Side-chain requirements of a minibinder against a polymer-forming cytoskeletal protein

The target, a polymer-forming cytoskeletal protein from Atribacterota, is represented by this sequence: MSLIKSHESVKDVAILGDQTRLDGHYQGEGTVMIQGEFSGSIDSVNVIITRHGQSKAFIQAKNLEIWGTLAGFTHTEKVICRSSCRITGIIMSNGIAIEPGTTFEGGLTFPQTGDSGEK

The starting design is a 94-residue minibinder: SNHVKLHNREEQELAERFVNIMVGHRRGLISPSETERLIRRLARSLEDYLEKVGLAGEPFYIRKIREIKEALDRGEPTAALYNVQDLLIEAFSQ

The predicted pose of the binder on its target:
């Protein structure tokens, strides 16, 4: 069962198509599906990086599902790294599921709450 | 086994500081002036780390450090954070 089907009564799905390159900040309240190349930052409820999707980004979301490539940083409630995914950077999440086959270089940690001063 | 490569602790700690500053800034939990202060401290730590690992002389890192400082001097913490992001992504790709 996909993240889109399991808990979204909702709403909008924004799709960055597989032949598109976008650089910027995306903010939304629904689901964003990255099939192409995205650079910058994403703030949404659900984020899906598809198998051919490539993100060089800071991703803030409730749910993140990664089939493709992410270079960057995440701050999420849940992340699922599928067997095909390649990740470089930091996964900061309350729930992390990593399928066999995932390539990961970096670190895993829990989000901090409240004061964002120096660690 | 999965192909997991852990980066050194110092680099990971710098990246975690970046993530926390970005979240605090985007959510309005820290003021712009506090954000700038935290980024300036992080930039000093990044410079020290780059020197320690022999990357301080690389053109990409020289440019990114300069761009971070210039954005802070202009009072543009969001721009500074994107330059920190670029720097850290490159460092993790080494």
């Amino acid at each position: 069962m996909s993240l889109i089907k399991s808990h979204e009564s909702v709403k909008d799905v924004a799709i960055l198509g597989d032949q598109t390159r976008l650089d910027g900040h995306y903010q939304g309240e629904g689901t964003v599906m990255i099939q192409g190349e995205f650079s910058g930052s994403i703030d949404s409820v659900n984020v899906i990086i598809t198998r051919h999707g490539q993100s060089k980004a800071f991703i803030q979301a409730k749910n993140l599902e990664i089939w493709g490539t992410l270079a960057g940083f995440t701050h999420t409630e849940k992340v699922i790294c599928r067997s095909s995914c390649r990740i470089t950077g930091i996964i900061m999440s309350n729930g992390i599921a990593i399928e066999p086959g995932t390539t990961f270089e970096g670190g895993l940690t829990f989000p901090q709450t409240g004061d964002s001063g120096e660690k | 086994s999965n192909h997991v490569k852990l980066h050194n602790r110092e680099e990971q700690e710098l990246a975690e500081r970046f993530v926390n500053i970005m979240v605090g800034h985007r959510r309005g939990l820290i003021s712009p002036s506090e954000t700038e202060r935290l980024i300036r401290r992080l930039a000093r730590s990044l410079e020290d780390y780059l020197e320690k690992v022999g990357l301080a002389g690389e053109p990409f890192y020289i440019r990114k450090i300069r761009e971070i400082k210039e954005a802070l001097d202009r009072g543009e913490p969001t721009a500074a954070l994107y330059n920190v992001q670029d720097l850290l992504i490159e460092a993790f790709s080494q």

The site consists mostly of β-strands. The binder's N-terminal strand pairs with the target backbone at Thr102, Phe104 and Gly106, while its first and fourth helices cover a hydrophobic face formed by target Phe58, Phe73, Ile90 and Met92. Target His25, Gly40 and Ser41 provide a more polar rim. All structures and effects on binding are computed predictions, plausible but unmeasured. Each variant is built on, and compared with, the best design so far, called the incumbent.

E16L/Q85T seems to diminish predicted affinity greatly. In the starting design, binder Glu16 in the first helix rests against target Met92 and Thr109, and binder Gln85 in the fourth lies on target Phe73 and hydrogen bonds to the Gly40 backbone. The variant cannot be placed reliably on the target, and the effects of its edits cannot be separated.

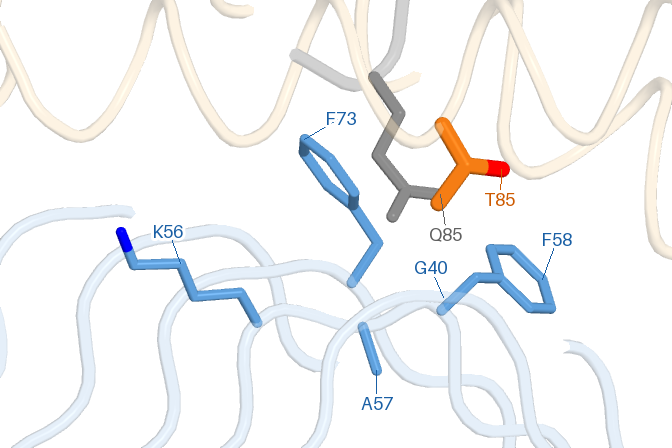
Q85T is shown with the old side chain in gray, the new one in orange and target residues, including Gly40, Phe58 and Phe73, in blue. Dashes in these pictures mark polar contacts in a single prediction; only those that persist from model to model count as bonds in the text.

The modelled complex with V4Y/R37K is likely about as tight as with the incumbent. On the binder's strand, Tyr4 keeps valine's contact with target Phe104 and also reaches Ile98 and Thr102, while neither side chain at position 37 in the second helix makes lasting contact with the target. The broader packing brings no evident gain, and the edits are not kept.

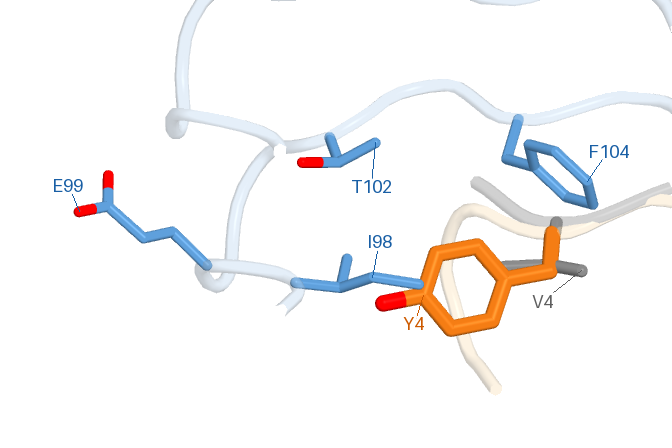
V4Y is shown beside target Ile98, Thr102 and Phe104.

Predicted binding after N20F is tentatively reduced. Asn20 in the binder's first helix only grazes target Met92, whereas phenylalanine settles against it. However, binder Asn2 and His3 lose their hydrogen bonds to the backbone of target Gly101 and Thr102, so the local packing may come at the expense of strand pairing.

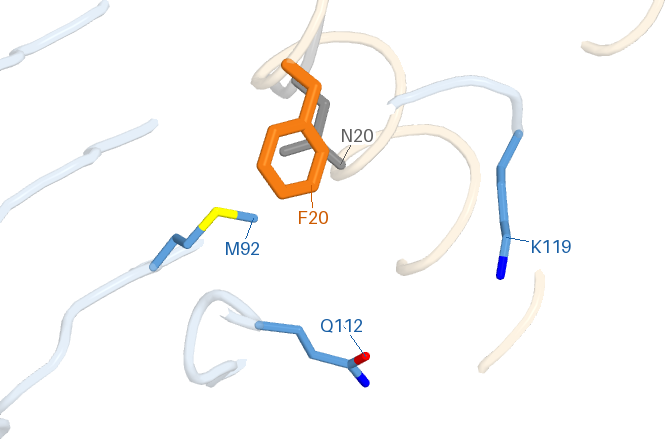
N20F is shown with target Met92, Gln112 and Lys119.

Adding L6I/F92N is expected to make little difference to binding. Binder position 6 stays at the fringe of the interface. In the fourth helix, Asn92 gives up the close fit of phenylalanine against target Phe73, Gly89 and Ile90, and elsewhere binder Arg26 leaves target His25 and Ser41. The contacts do not explain why these losses are tolerated. The incumbent stays.

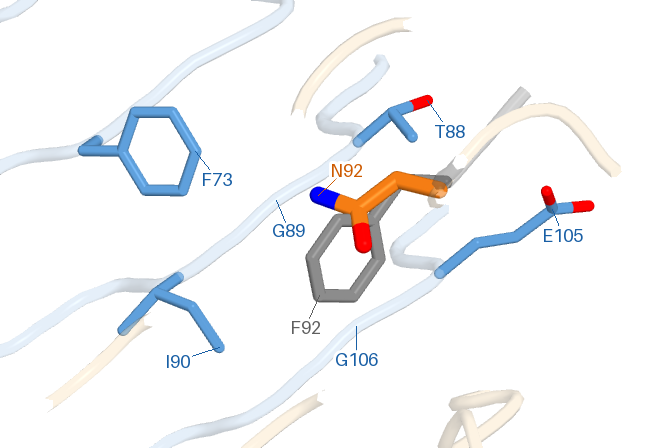
F92N is shown near target Phe73, Thr88, Gly89 and Ile90.

R37K alone seems to leave predicted affinity intact. Neither arginine nor lysine engages the target consistently from the binder's second helix, and the exchange preserves the positive charge, so the interface presumably has little to respond to. The edit is not retained.

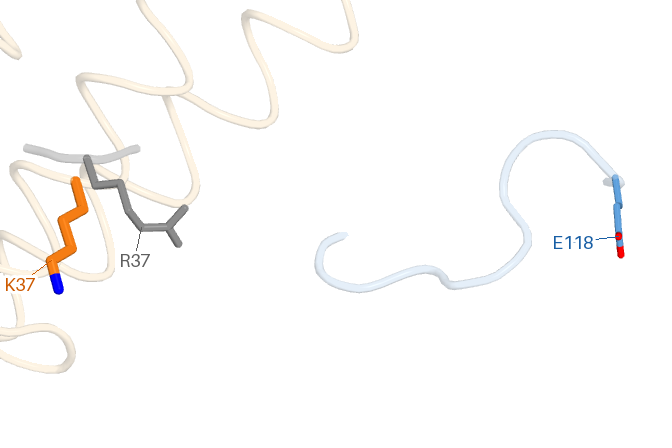
R37K is shown with target Glu118.

The modelled complex with L6M is likely no tighter or looser than with the incumbent. Leu6 on the binder's strand only brushes target Gly106, and the longer, more flexible methionine lies against it. Glycine offers little surface to bury, which may be why the closer contact adds nothing evident. Leucine remains in place.

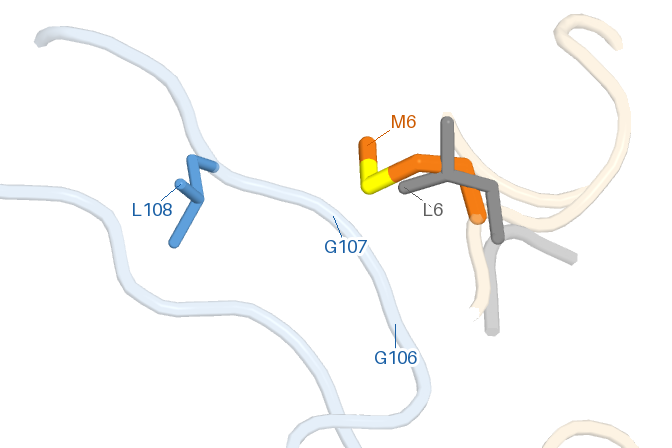
L6M is shown alongside target Gly106, Gly107 and Leu108.

For F18L/I30N, the tentative prediction is reduced binding. Binder Phe18 in the first helix spans target Phe58 and Phe73, but the smaller leucine reaches only Phe73, and binder Ala15 and Val19 lose their packing on target Phe73 and Phe58, respectively. Loop position 30 has no persistent target contact before or after. Poorer coverage of the aromatic patch is the likelier cause, although neither edit is tested alone.

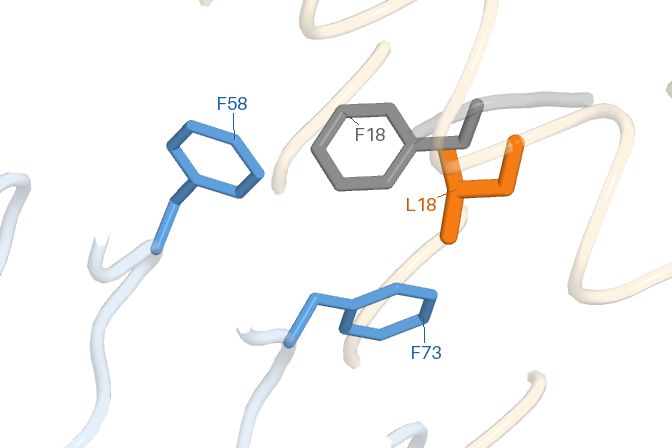
F18L is shown against target Phe58 and Phe73.

Adding L88V/F92Y to the binder is expected to make binding weaker. Both edits lie in its fourth helix. Val88 still meets target Phe73, but binder Tyr92 retains only target Ile90 from phenylalanine's former partners. Binder Ala15 also loses target Phe73, and binder Arg26 leaves the polar rim. A shorter side chain beside an added hydroxyl may seat the helices less well.

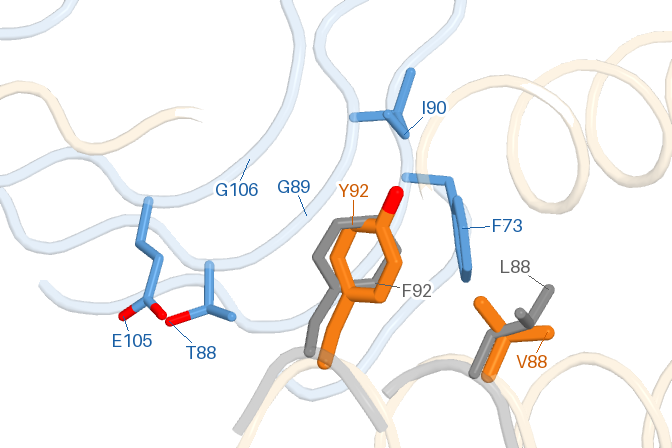
L88V and F92Y are shown with target Phe73, Gly89 and Ile90.

Q85W seems to diminish predicted affinity sharply. Binder Gln85 fits against target Phe73 while its amide bonds to the backbone of target Gly40. With tryptophan in its place, no dependable arrangement of the complex emerges, so there are no new contacts to compare. The bulky indole may be unable to reproduce the fit and polar contact of a slender glutamine.

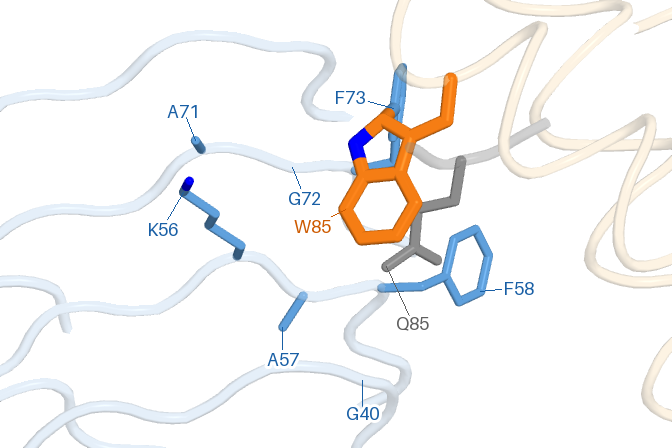
Q85W is shown among target Gly40, Lys56, Phe58 and Phe73.

The modelled complex with R27Y is likely looser than with the incumbent. Arg27 in the binder's first helix scarcely reaches target Gln60, whereas tyrosine rests on that residue and hydrogen bonds to target Asp43. Elsewhere, binder Phe92 loses its packing on target Ile90. That loss may outweigh the local gains, but the contacts give no clear explanation.

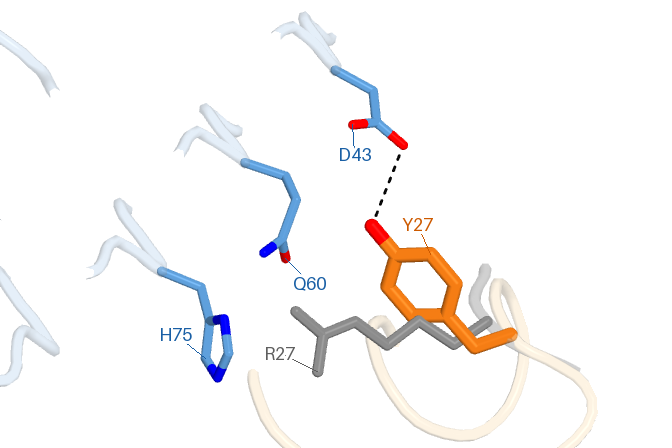
R27Y is shown with target Asp43, Gln60 and His75.

Predicted binding after Q85V is tentatively reduced. Binder Val85 only skims target Gly40 and Phe58, lacking both glutamine's hydrogen bond and its packing on target Phe73. The binder shifts, and its strand loses backbone bonds to target Thr102 and Phe104. Threonine (with a second edit), tryptophan and valine have all fared poorly here, which suggests that this position depends on glutamine's combination of reach, slimness and a polar tip.

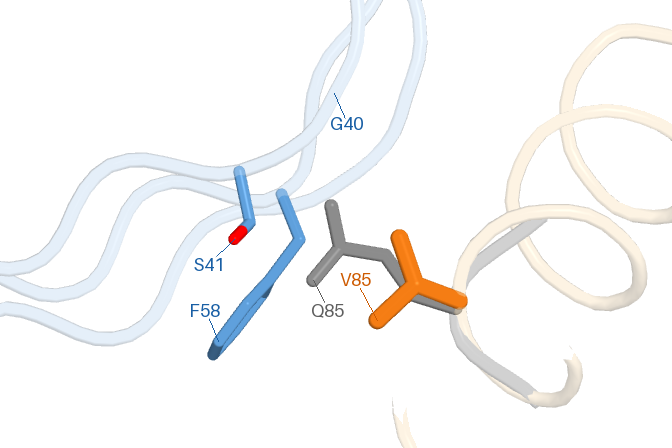
Q85V is shown near target Gly40, Ser41 and Phe58, with the old binder superimposed on the new pose.

Adding Q12H to the binder is expected to make binding much tighter. Gln12 in the first helix lies on target Ile90 and Gly107, but histidine instead hydrogen bonds to target Thr109 and rests against Met92, Phe110 and Pro111. The binder moves, and its strand pairing slides two residues along the target: binder His3 trades target Thr102 for Gly106, and binder Lys5 now pairs with target Gly106 and Leu108. An imidazole offers both a flat packing surface and hydrogen-bonding nitrogens, which plausibly stabilizes this new register. The variant replaces the starting design as the incumbent.

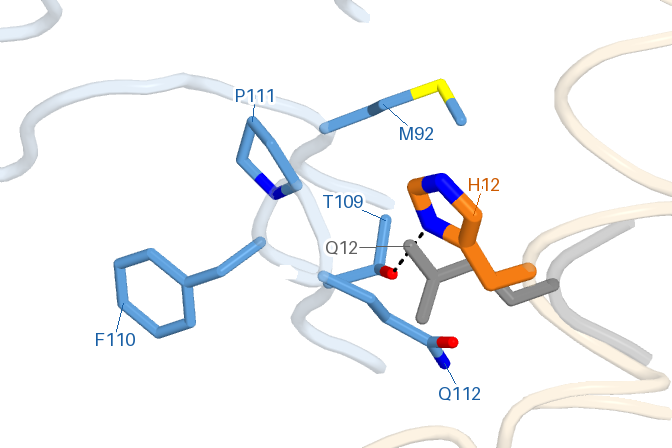
Q12H is shown with target Met92, Thr109, Phe110 and Pro111, with the old binder superimposed on the new pose.

K5P/R9L seems to diminish predicted affinity. Binder Lys5 pairs through its backbone with target Gly106 and Leu108, whereas Pro5 makes no lasting contact, and binder Asn2 also loses its bonds to target Thr102 and Phe104. Position 9 in the first helix does not engage the target steadily in either form. Proline has no backbone NH to donate to a β-sheet and is the likelier cause, though the edits are not separated.

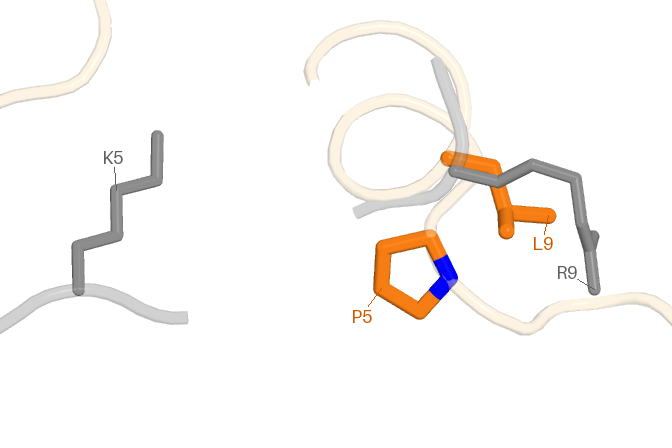
K5P and R9L are shown with the old binder superimposed on the new pose and no target residue near enough to be drawn.

The modelled complex with L6V is likely about as tight as with the incumbent. In the new register, binder Leu6 touches target Leu108 and Phe110, and the shorter valine keeps only Phe110. Valine is hydrophobic and well suited to strands, which may offset its smaller reach. The edit is not carried forward.

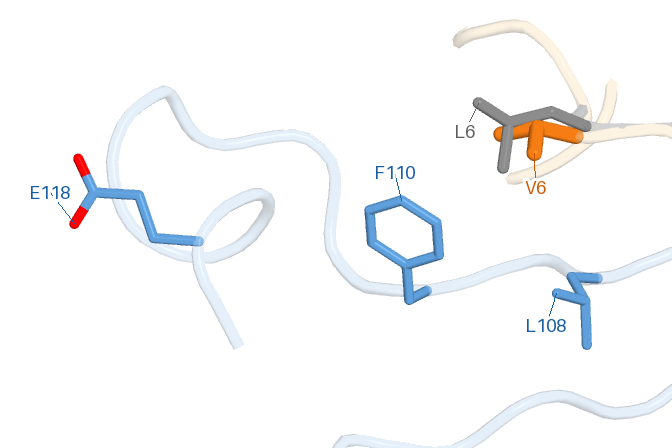
L6V is shown beside target Leu108 and Phe110.

For N2L/E16V, the tentative prediction is greatly reduced binding. Asn2 on the binder's strand hydrogen bonds to the backbone of target Thr102 and Phe104, which a leucine side chain cannot do; it lies on target Ile98 and Thr102 instead. Binder position 16 remains in marginal contact with target Met92. The strand slips back toward its starting register, losing the bonds from binder His3 to target Gly106 and from binder Lys5 to target Leu108. This slippage probably matters, but it cannot be assigned to one edit.

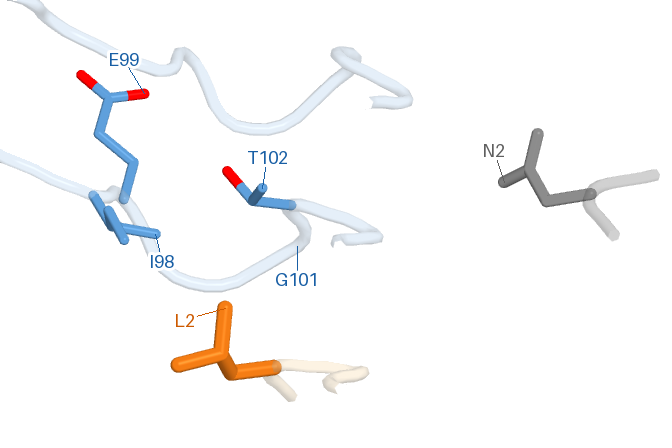
N2L is shown near target Ile98, Gly101 and Thr102, with the old binder superimposed on the new pose.

Adding E16V/R27N is expected to make binding weaker. In the incumbent, binder Arg27 forms a salt bridge with target Asp43, and the shorter, neutral asparagine hydrogen bonds to target Gln60 instead. Binder Val16 only grazes target Met92 and Thr109, and the strand again returns toward its starting register. The lost charge pair may contribute, but E16V is common to both variants that slip back and could also be responsible.

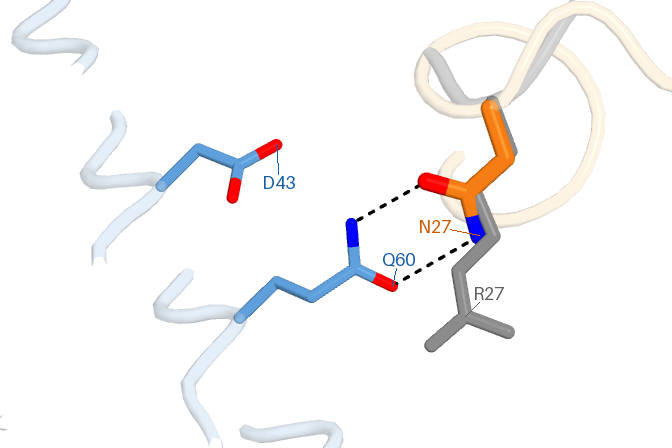
R27N is shown with target Asp43 and Gln60, with the old binder superimposed on the new pose.

R26V/I89F seems to diminish predicted affinity severely. Binder Arg26 in the first helix rests on target His25 and hydrogen bonds to Ser41, while binder Ile89 in the fourth sits against target Gly72, Gly89 and Ile90. The variant yields no trustworthy bound structure. Packing over glycines brings a helix close to the target backbone, so a phenyl ring may not fit, although the shortening at position 26 could contribute too.

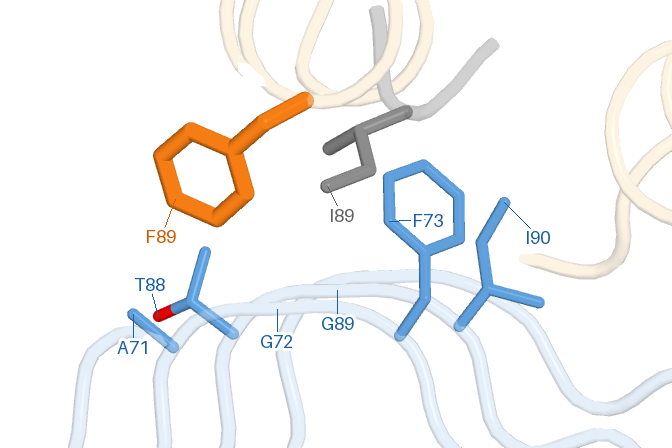
I89F is shown against target Gly72, Phe73, Gly89 and Ile90.

The modelled complex with H7L/R26I is likely tighter than with the incumbent. In the loop after the binder's strand, Leu7 keeps histidine's backbone bond with target Leu108 and its packing on Gly107 and Thr109, though not that on Ile90 and Leu108. Binder Ile26 gives up the hydrogen bond to target Ser41, stays on His25 and gains Phe58. Extending the hydrophobic cover over Phe58 is a plausible source of the gain, but neither edit can be credited alone. Both are carried forward.

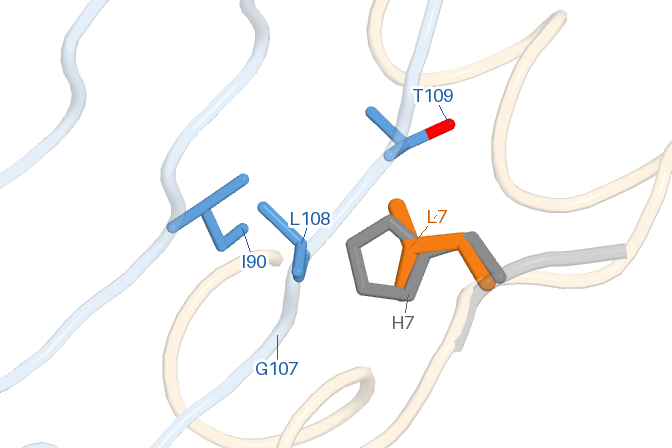
H7L is shown with target Ile90, Gly107, Leu108 and Thr109.

The best design overall carries H7L/Q12H/R26I, has a confidently modelled interface and is predicted to bind far better than the starting design. Its sequence is: SNHVKLLNREEHELAERFVNIMVGHIRGLISPSETERLIRRLARSLEDYLEKVGLAGEPFYIRKIREIKEALDRGEPTAALYNVQDLLIEAFSQ

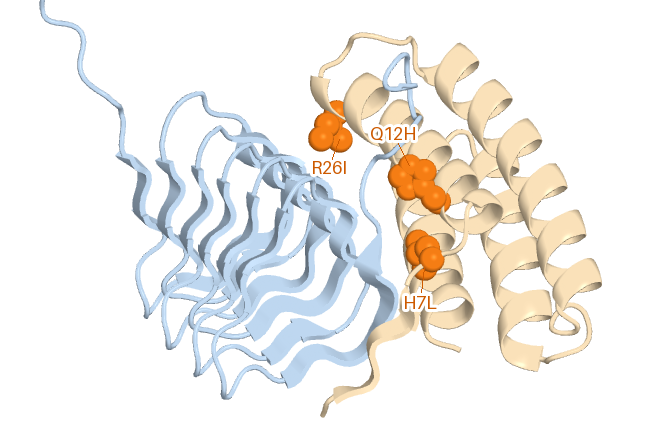
The final complex is shown with the target in pale blue, the binder in pale orange and the side chains changed by H7L/Q12H/R26I as orange spheres.

The predictions favor a binder that extends the target's β-sheet and covers the adjoining hydrophobic face. The backbone at binder positions 3, 5 and 7 pairs with target Phe104, Gly106 and Leu108, a register that comes with histidine at binder position 12 bonding to target Thr109. On the first helix, Ala15, Phe18, Val19, Met22, Val23 and Ile26 supply nonpolar cover for target Phe58 and Phe73, and binder Arg27 supplies a positive charge for target Asp43. On the fourth helix, the favored design has Tyr82 bonding to target Gly40 and Ser41, glutamine at position 85 on target Phe73, and an aliphatic side chain at position 89 over target Gly72 and Gly89.

Binder positions 6 and 37 appear tolerant of conservative exchanges. The predictions disfavor tryptophan or valine at position 85, phenylalanine at 20 and tyrosine at 27, all tested in the starting register. With less certainty, because the edits come in pairs, they also disfavor proline in the pairing strand, leucine at positions 2 or 18, valine at 16, and the combinations L88V/F92Y and R26V/I89F. Extra local packing is not enough by itself, and seems worth having only when the strand pairing and the seating of the helices are preserved.